Q: The target is a DUF1292 domain-containing protein: MATVMNITEINIITVDKSDDVWLIEGEITFEEELLTTFQANYNSITGEFEELDIETDPKDYDEDDLKEMILKAVENYE

The starting minibinder is: NEEENENSEEKKRIIRILRRILRILRIILRILVRAARAGGSPYLRRLIKIFFKIMRIIRRLKKRLRQ

A: Every structure and change in binding described here is computed, not measured.

Q: The first round is M55S+R59Q, in the binder's second helix. Met55 grazes target Glu25 and Gln39, while Arg59 hydrogen-bonds to Gln39 and lies against Glu55. Would this variant bind better or worse than the start?

A: Worse, by prediction, so the start remains the template, the design being edited. No reliable bound arrangement emerges. Shorter side chains may lose those contacts, but neither edit can be singled out.

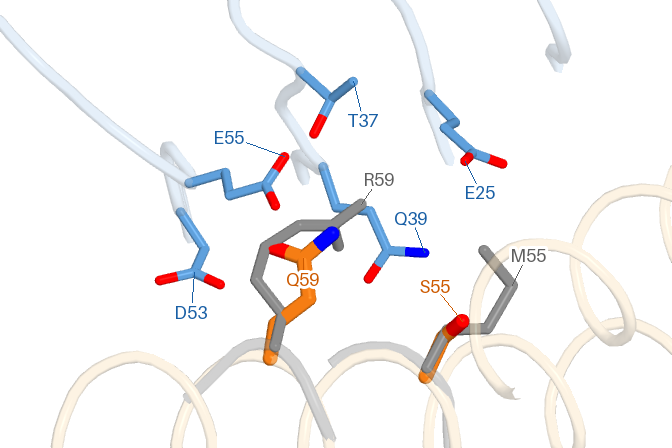
M55S+R59Q overlaid on the earlier pose, with old side chains gray, new ones orange, and target Glu25, Thr37, Gln39, Asp53 and Glu55 blue. These views use one predicted model apiece and draw its polar contacts as dashes; the text counts only contacts that most of the models share.

Q: Lys62, in the same helix, rests against target Glu55 and forms a salt bridge with it. Is K62I an upgrade?

A: Yes, a predicted upgrade, and it becomes the template. Ile62 still touches Glu55, while binder Arg19 gains a salt bridge to it and a hydrogen bond to target Thr56. Isoleucine may supply packing while arginine takes over the charge pairing.

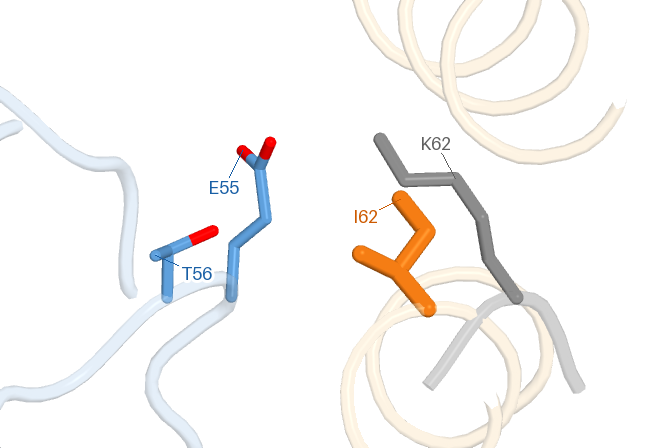
K62I beside target Glu55 and Thr56.

Q: Binder Lys63 forms a salt bridge with target Asp57. Does K63R leave the target bound more firmly?

A: No, less firmly in the model. Arg63 instead meets target Glu55 and the Ile54 backbone. Binder Arg56 and Arg66 gain hydrogen bonds, but Arg59 loses target Gln39, apparently a poor trade.

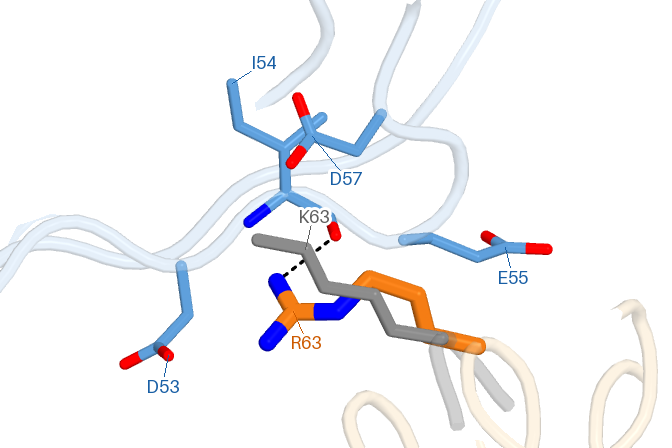
K63R with target Asp53, Ile54, Glu55 and Asp57.

Q: Arg56, in the binder's second helix, hydrogen-bonds to target Gln39 and Asn41, touches Glu51 and pairs with Asp53. Could you say whether R56N is favourable?

A: It is predicted to be strongly unfavourable, and the binder cannot be placed with confidence. Asparagine is probably too short to span these partners, and it lacks a charge for the acidic ones.

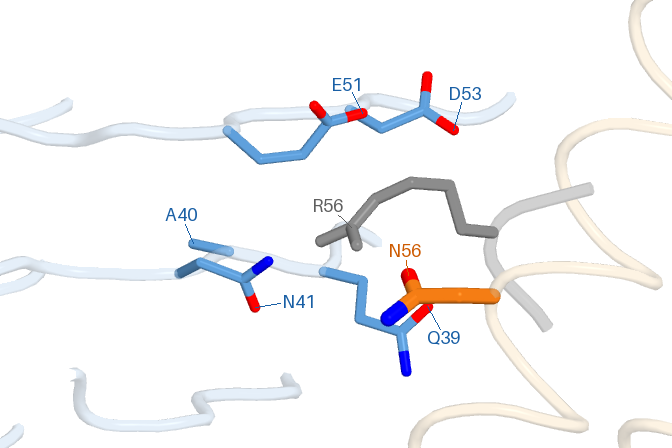
R56N near target Gln39, Asn41, Glu51 and Asp53.

Q: Ile48, earlier in that helix, only brushes target Asp16 and Leu23. Would I48R bind better or worse than the template?

A: Far worse, the prediction says, with no dependable docking. A long, charged side chain may not fit here despite the nearby aspartate, though such light contacts explain little.

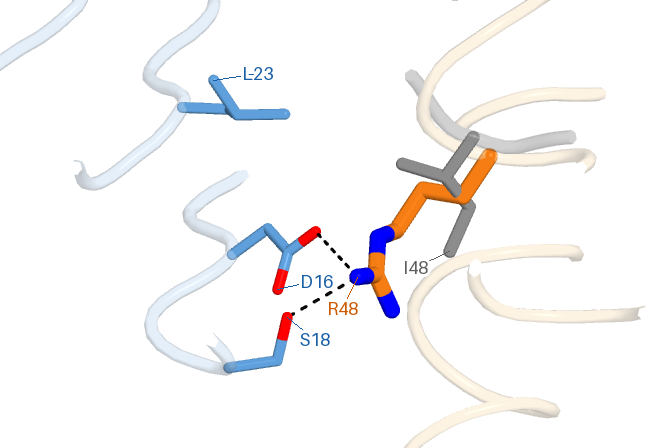
I48R with target Asp16, Ser18 and Leu23.

Q: Binder Arg59 now pairs with target Glu25, hydrogen-bonds to Thr37 and Gln39, and lies against Phe38 and Asp53 through Glu55. Is R59N an upgrade?

A: No, a predicted downgrade. Asn59 keeps only Glu55, and binder Arg19 and Arg26 also lose contacts. The short, neutral amide probably cannot reach across the target's strands.

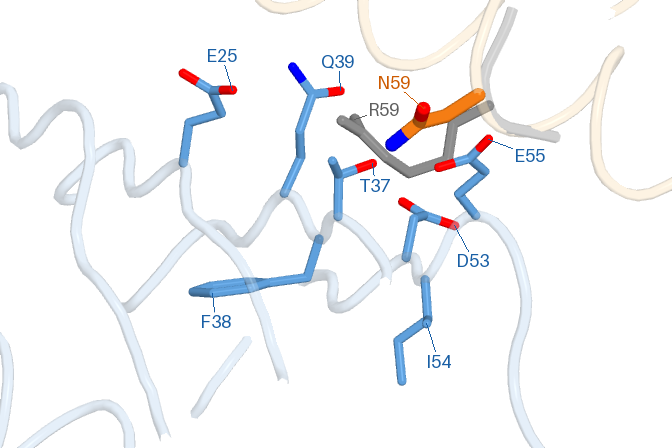
R59N among target Glu25, Thr37, Gln39 and Glu55.

Q: K49N+R59K changes that same arginine along with binder Lys49, which forms a salt bridge with target Asp19. Is the target held more firmly?

A: No, it is expected to be held far less firmly, and no trustworthy complex emerges. Asparagine gives up a charge and lysine offers less hydrogen bonding than arginine, so either could be responsible.

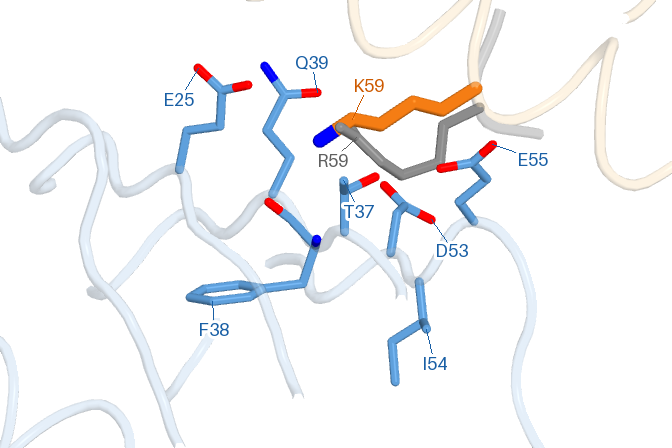
R59K among target Glu25, Thr37, Gln39 and Glu55.

Q: In the second helix, Arg45 skims target Ser18, and Arg60 pairs with target Glu51 and Asp53. Is R45F+R60K a favourable change?

A: No, very unfavourable as modelled, with the binder's placement uncertain. Lysine may bridge the acids less well, or phenylalanine may suit its polar surroundings poorly.

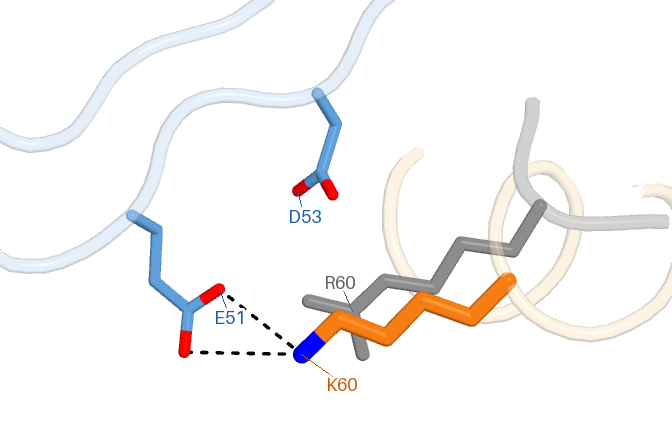
R60K facing target Glu51 and Asp53.

Q: Binder Phe52 sits against target Leu23, Ile24, Gln39 and Ala40, with a backbone hydrogen bond to Gln39. Would F52V bind better or worse?

A: Far worse, by prediction, with no convincing bound structure. Valine probably cannot cover the largely nonpolar patch that the ring occupies on the target's strands.

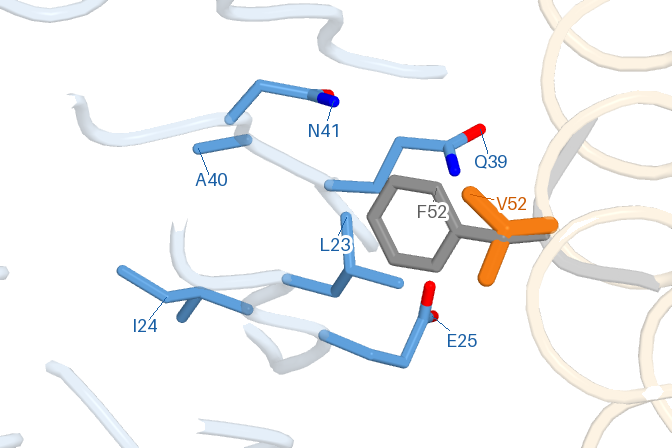
F52V overlaid on the earlier pose, near target Leu23, Ile24, Gln39 and Ala40.

Q: In the binder's first helix, Arg30 grazes target Ile13 and Thr14, and Arg37 hydrogen-bonds to the backbone of target Val15. Is R30A+R37Y an upgrade?

A: No, a large computed downgrade. Ala30 just reaches Thr14, Tyr37 finds no lasting contact, and binder Arg59 lets go of target Gln39. The lost backbone bond or the reduced positive charge may matter, but the edits' effects cannot be separated.

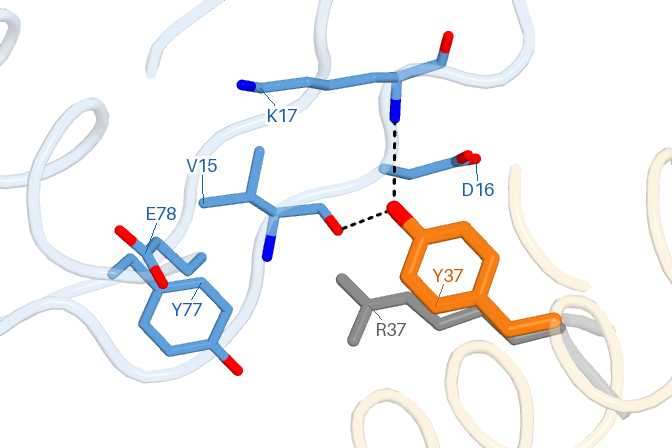
R37Y near target Val15, Asp16, Lys17, Tyr77 and Glu78.

Q: R30V+F52A replaces the binder's lightly engaged Arg30 and its ring over target Leu23 and Ile24. I'm curious whether that makes binding firmer.

A: No, predicted binding is far weaker, and the model settles on no reliable arrangement. Losing the ring is a plausible cause, given F52V, though R30V may contribute.

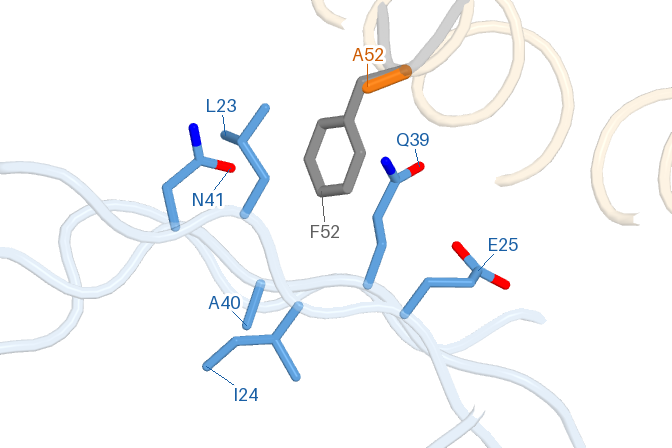
F52A overlaid on the earlier pose, near target Leu23, Ile24, Gln39 and Ala40.

Q: Binder Ile62 leans on target Glu55. Is I62V favourable?

A: No, the prediction is unfavourable. Val62 has no consistent contact with the target, suggesting that a side chain one carbon smaller falls short.

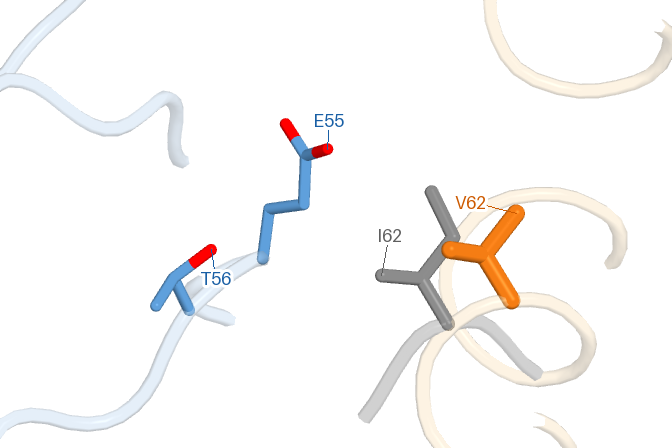
I62V beside target Glu55 and Thr56.

Q: Back at binder Arg56, which spans target Gln39, Asn41, Glu51 and Asp53, would R56K bind better or worse than the template?

A: Far worse in the model. Lys56 keeps the backbone hydrogen bond to Gln39 and pairs with Glu51, but loses the Asn41 bond and the Asp53 salt bridge. Charge alone seems insufficient without arginine's broad, hydrogen-bonding guanidinium group.

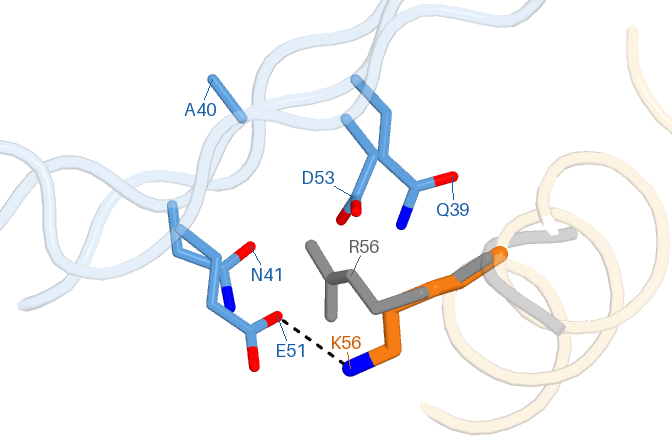
R56K near target Gln39, Asn41, Glu51 and Asp53.

Q: R56V puts a small nonpolar residue among those same polar partners. Is it an upgrade?

A: No, a steep predicted downgrade, with no well-defined complex. Valine's side chain offers neither hydrogen bonds nor charge, which probably leaves those partners unsatisfied.

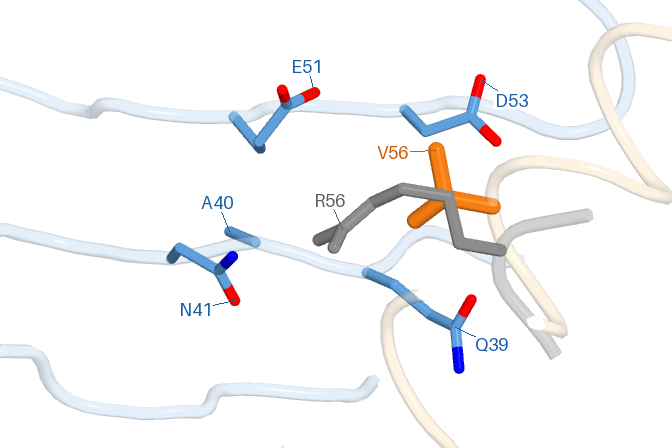
R56V near target Gln39, Asn41, Glu51 and Asp53.

Q: R56L+R66V changes that arginine plus Arg66, which touches target Thr56 from the binder's end. Does it hold the target more firmly?

A: No, less firmly, as computed. Leu56 rests on target Glu51 and Asp53 without polar bonds, and Val66 makes no stable contact. Lost hydrogen bonding probably hurts again, but why the drop is milder than with other Arg56 replacements is unclear.

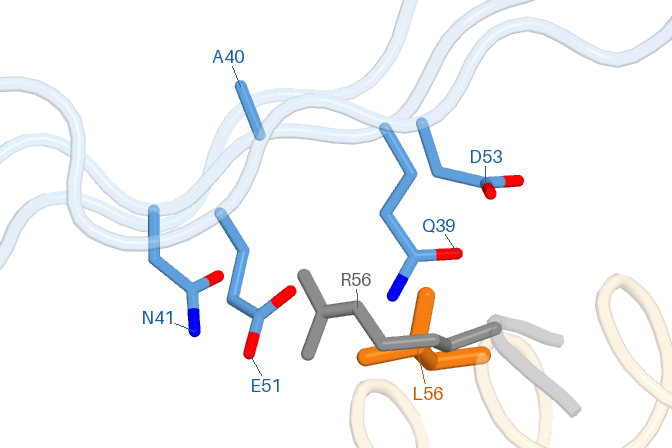
R56L near target Gln39, Asn41, Glu51 and Asp53.

Q: Returning to binder Ile62, against target Glu55, could you say whether I62L is favourable?

A: Yes, it is predicted to be favourable, and this becomes the template. Leu62 keeps the Glu55 contact, and binder Leu29 gains one with target Glu25, although binder Arg26 and Arg59 lose some packing. Leucine's different branching may let the helices sit more comfortably.

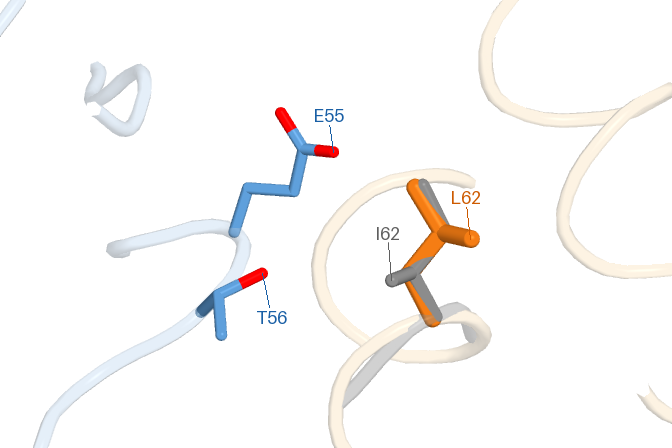
I62L beside target Glu55 and Thr56.

Q: Neither Lys11 in the binder's first helix nor Phe51 in its second consistently touches the target. Would K11R+F51V bind better or worse?

A: Better, by prediction, and both edits join the template. Neither new residue makes a lasting target contact, so the interface does not explain the gain, and neither edit can take sole credit.

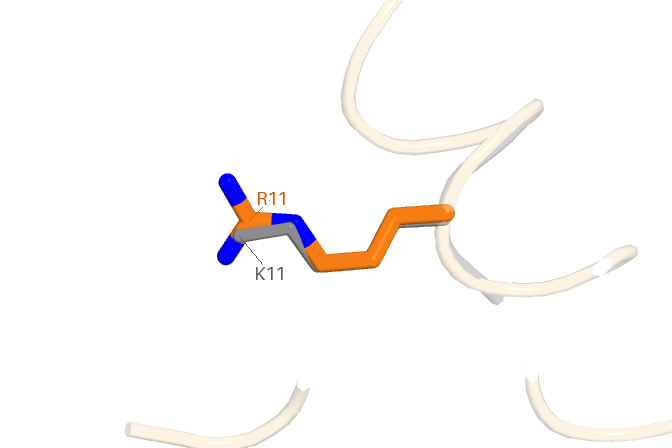
K11R, with no target residue close enough to draw.

Q: Binder Arg59 still pairs with target Glu25 and hydrogen-bonds to Thr37 and Gln39. Is R59H an upgrade?

A: No, a major downgrade in the model, which cannot place the binder reliably. Histidine, shorter and mostly uncharged, probably cannot sustain that network.

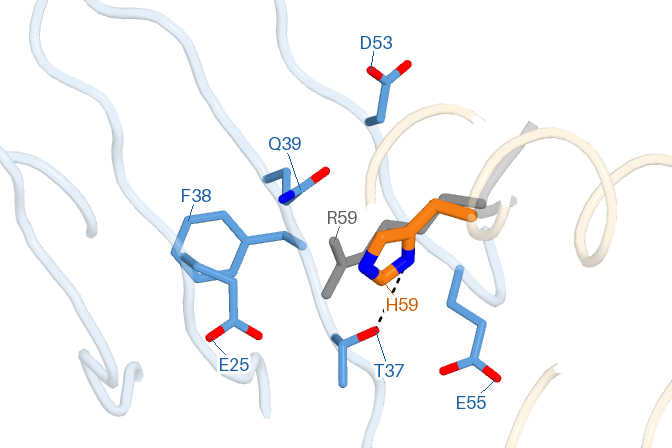
R59H among target Glu25, Thr37, Gln39 and Glu55.

Q: Binder Ile48 brushes target Asp16 and Leu23, and binder Lys63 pairs with target Asp57. Does I48V+K63L leave the target bound more firmly?

A: No, far less firmly, by prediction. Val48 keeps similar light contacts, while Leu63 only skims target Ile54, Glu55 and Asp57. Binder Arg26 also loses its pairing with target Glu27. The missing salt bridges are a likely cause, though this round isolates neither edit.

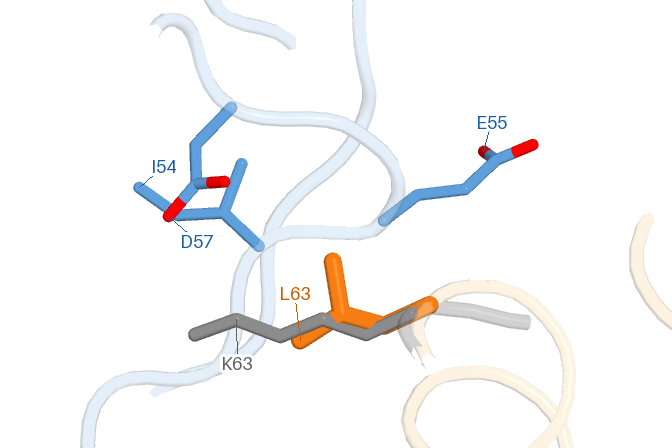
K63L with target Ile54, Glu55 and Asp57.

Q: Which design comes out best overall?

A: The one carrying K11R+F51V+K62L relative to the start. Its modelled interface is confident, and its predicted binding is far better than the starting design's. Its sequence is: NEEENENSEERKRIIRILRRILRILRIILRILVRAARAGGSPYLRRLIKIVFKIMRIIRRLLKRLRQ

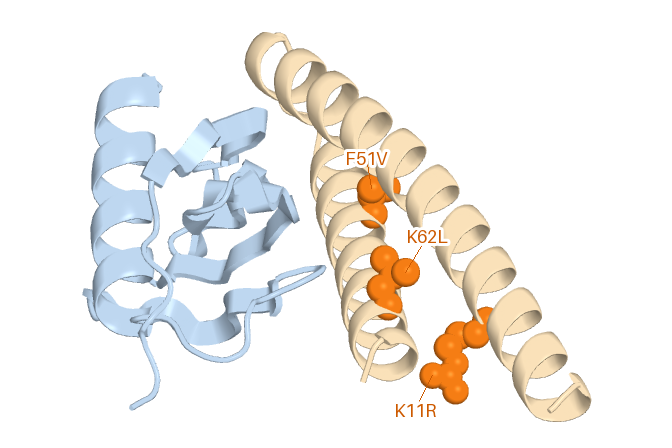
The whole final complex, with the target pale blue, the binder pale orange, and side chains that differ from the start as orange spheres.

Q: What does this target want from a binder?

A: The predictions favour an aromatic anchor flanked by long, positive side chains that match an acidic surface. On the binder's second helix, Phe52 covers target Leu23, Ile24 and Ala40. Arg56 reaches target Gln39, Asn41 and Asp53, and Arg59 links target Glu25, Thr37 and Gln39. At binder position 62, against target Glu55, leucine fares best, and isoleucine beats both valine and lysine.

Around that core, the models support keeping the salt bridges from binder Lys49 to target Asp19, Arg60 to Glu51 and Asp53, and Lys63 to Asp57, though much of that evidence comes from paired edits. The first helix adds Arg19 against target Glu55, Arg26 against target Glu25 and Glu27, and Arg37 against the target's Val15 backbone.

The predictions argue against shrinking the binder's Phe52, replacing Arg56 or Arg59, or putting arginine at position 48. They also warn against treating lysine and arginine as interchangeable at this interface, where reach and hydrogen-bond geometry appear to matter alongside charge.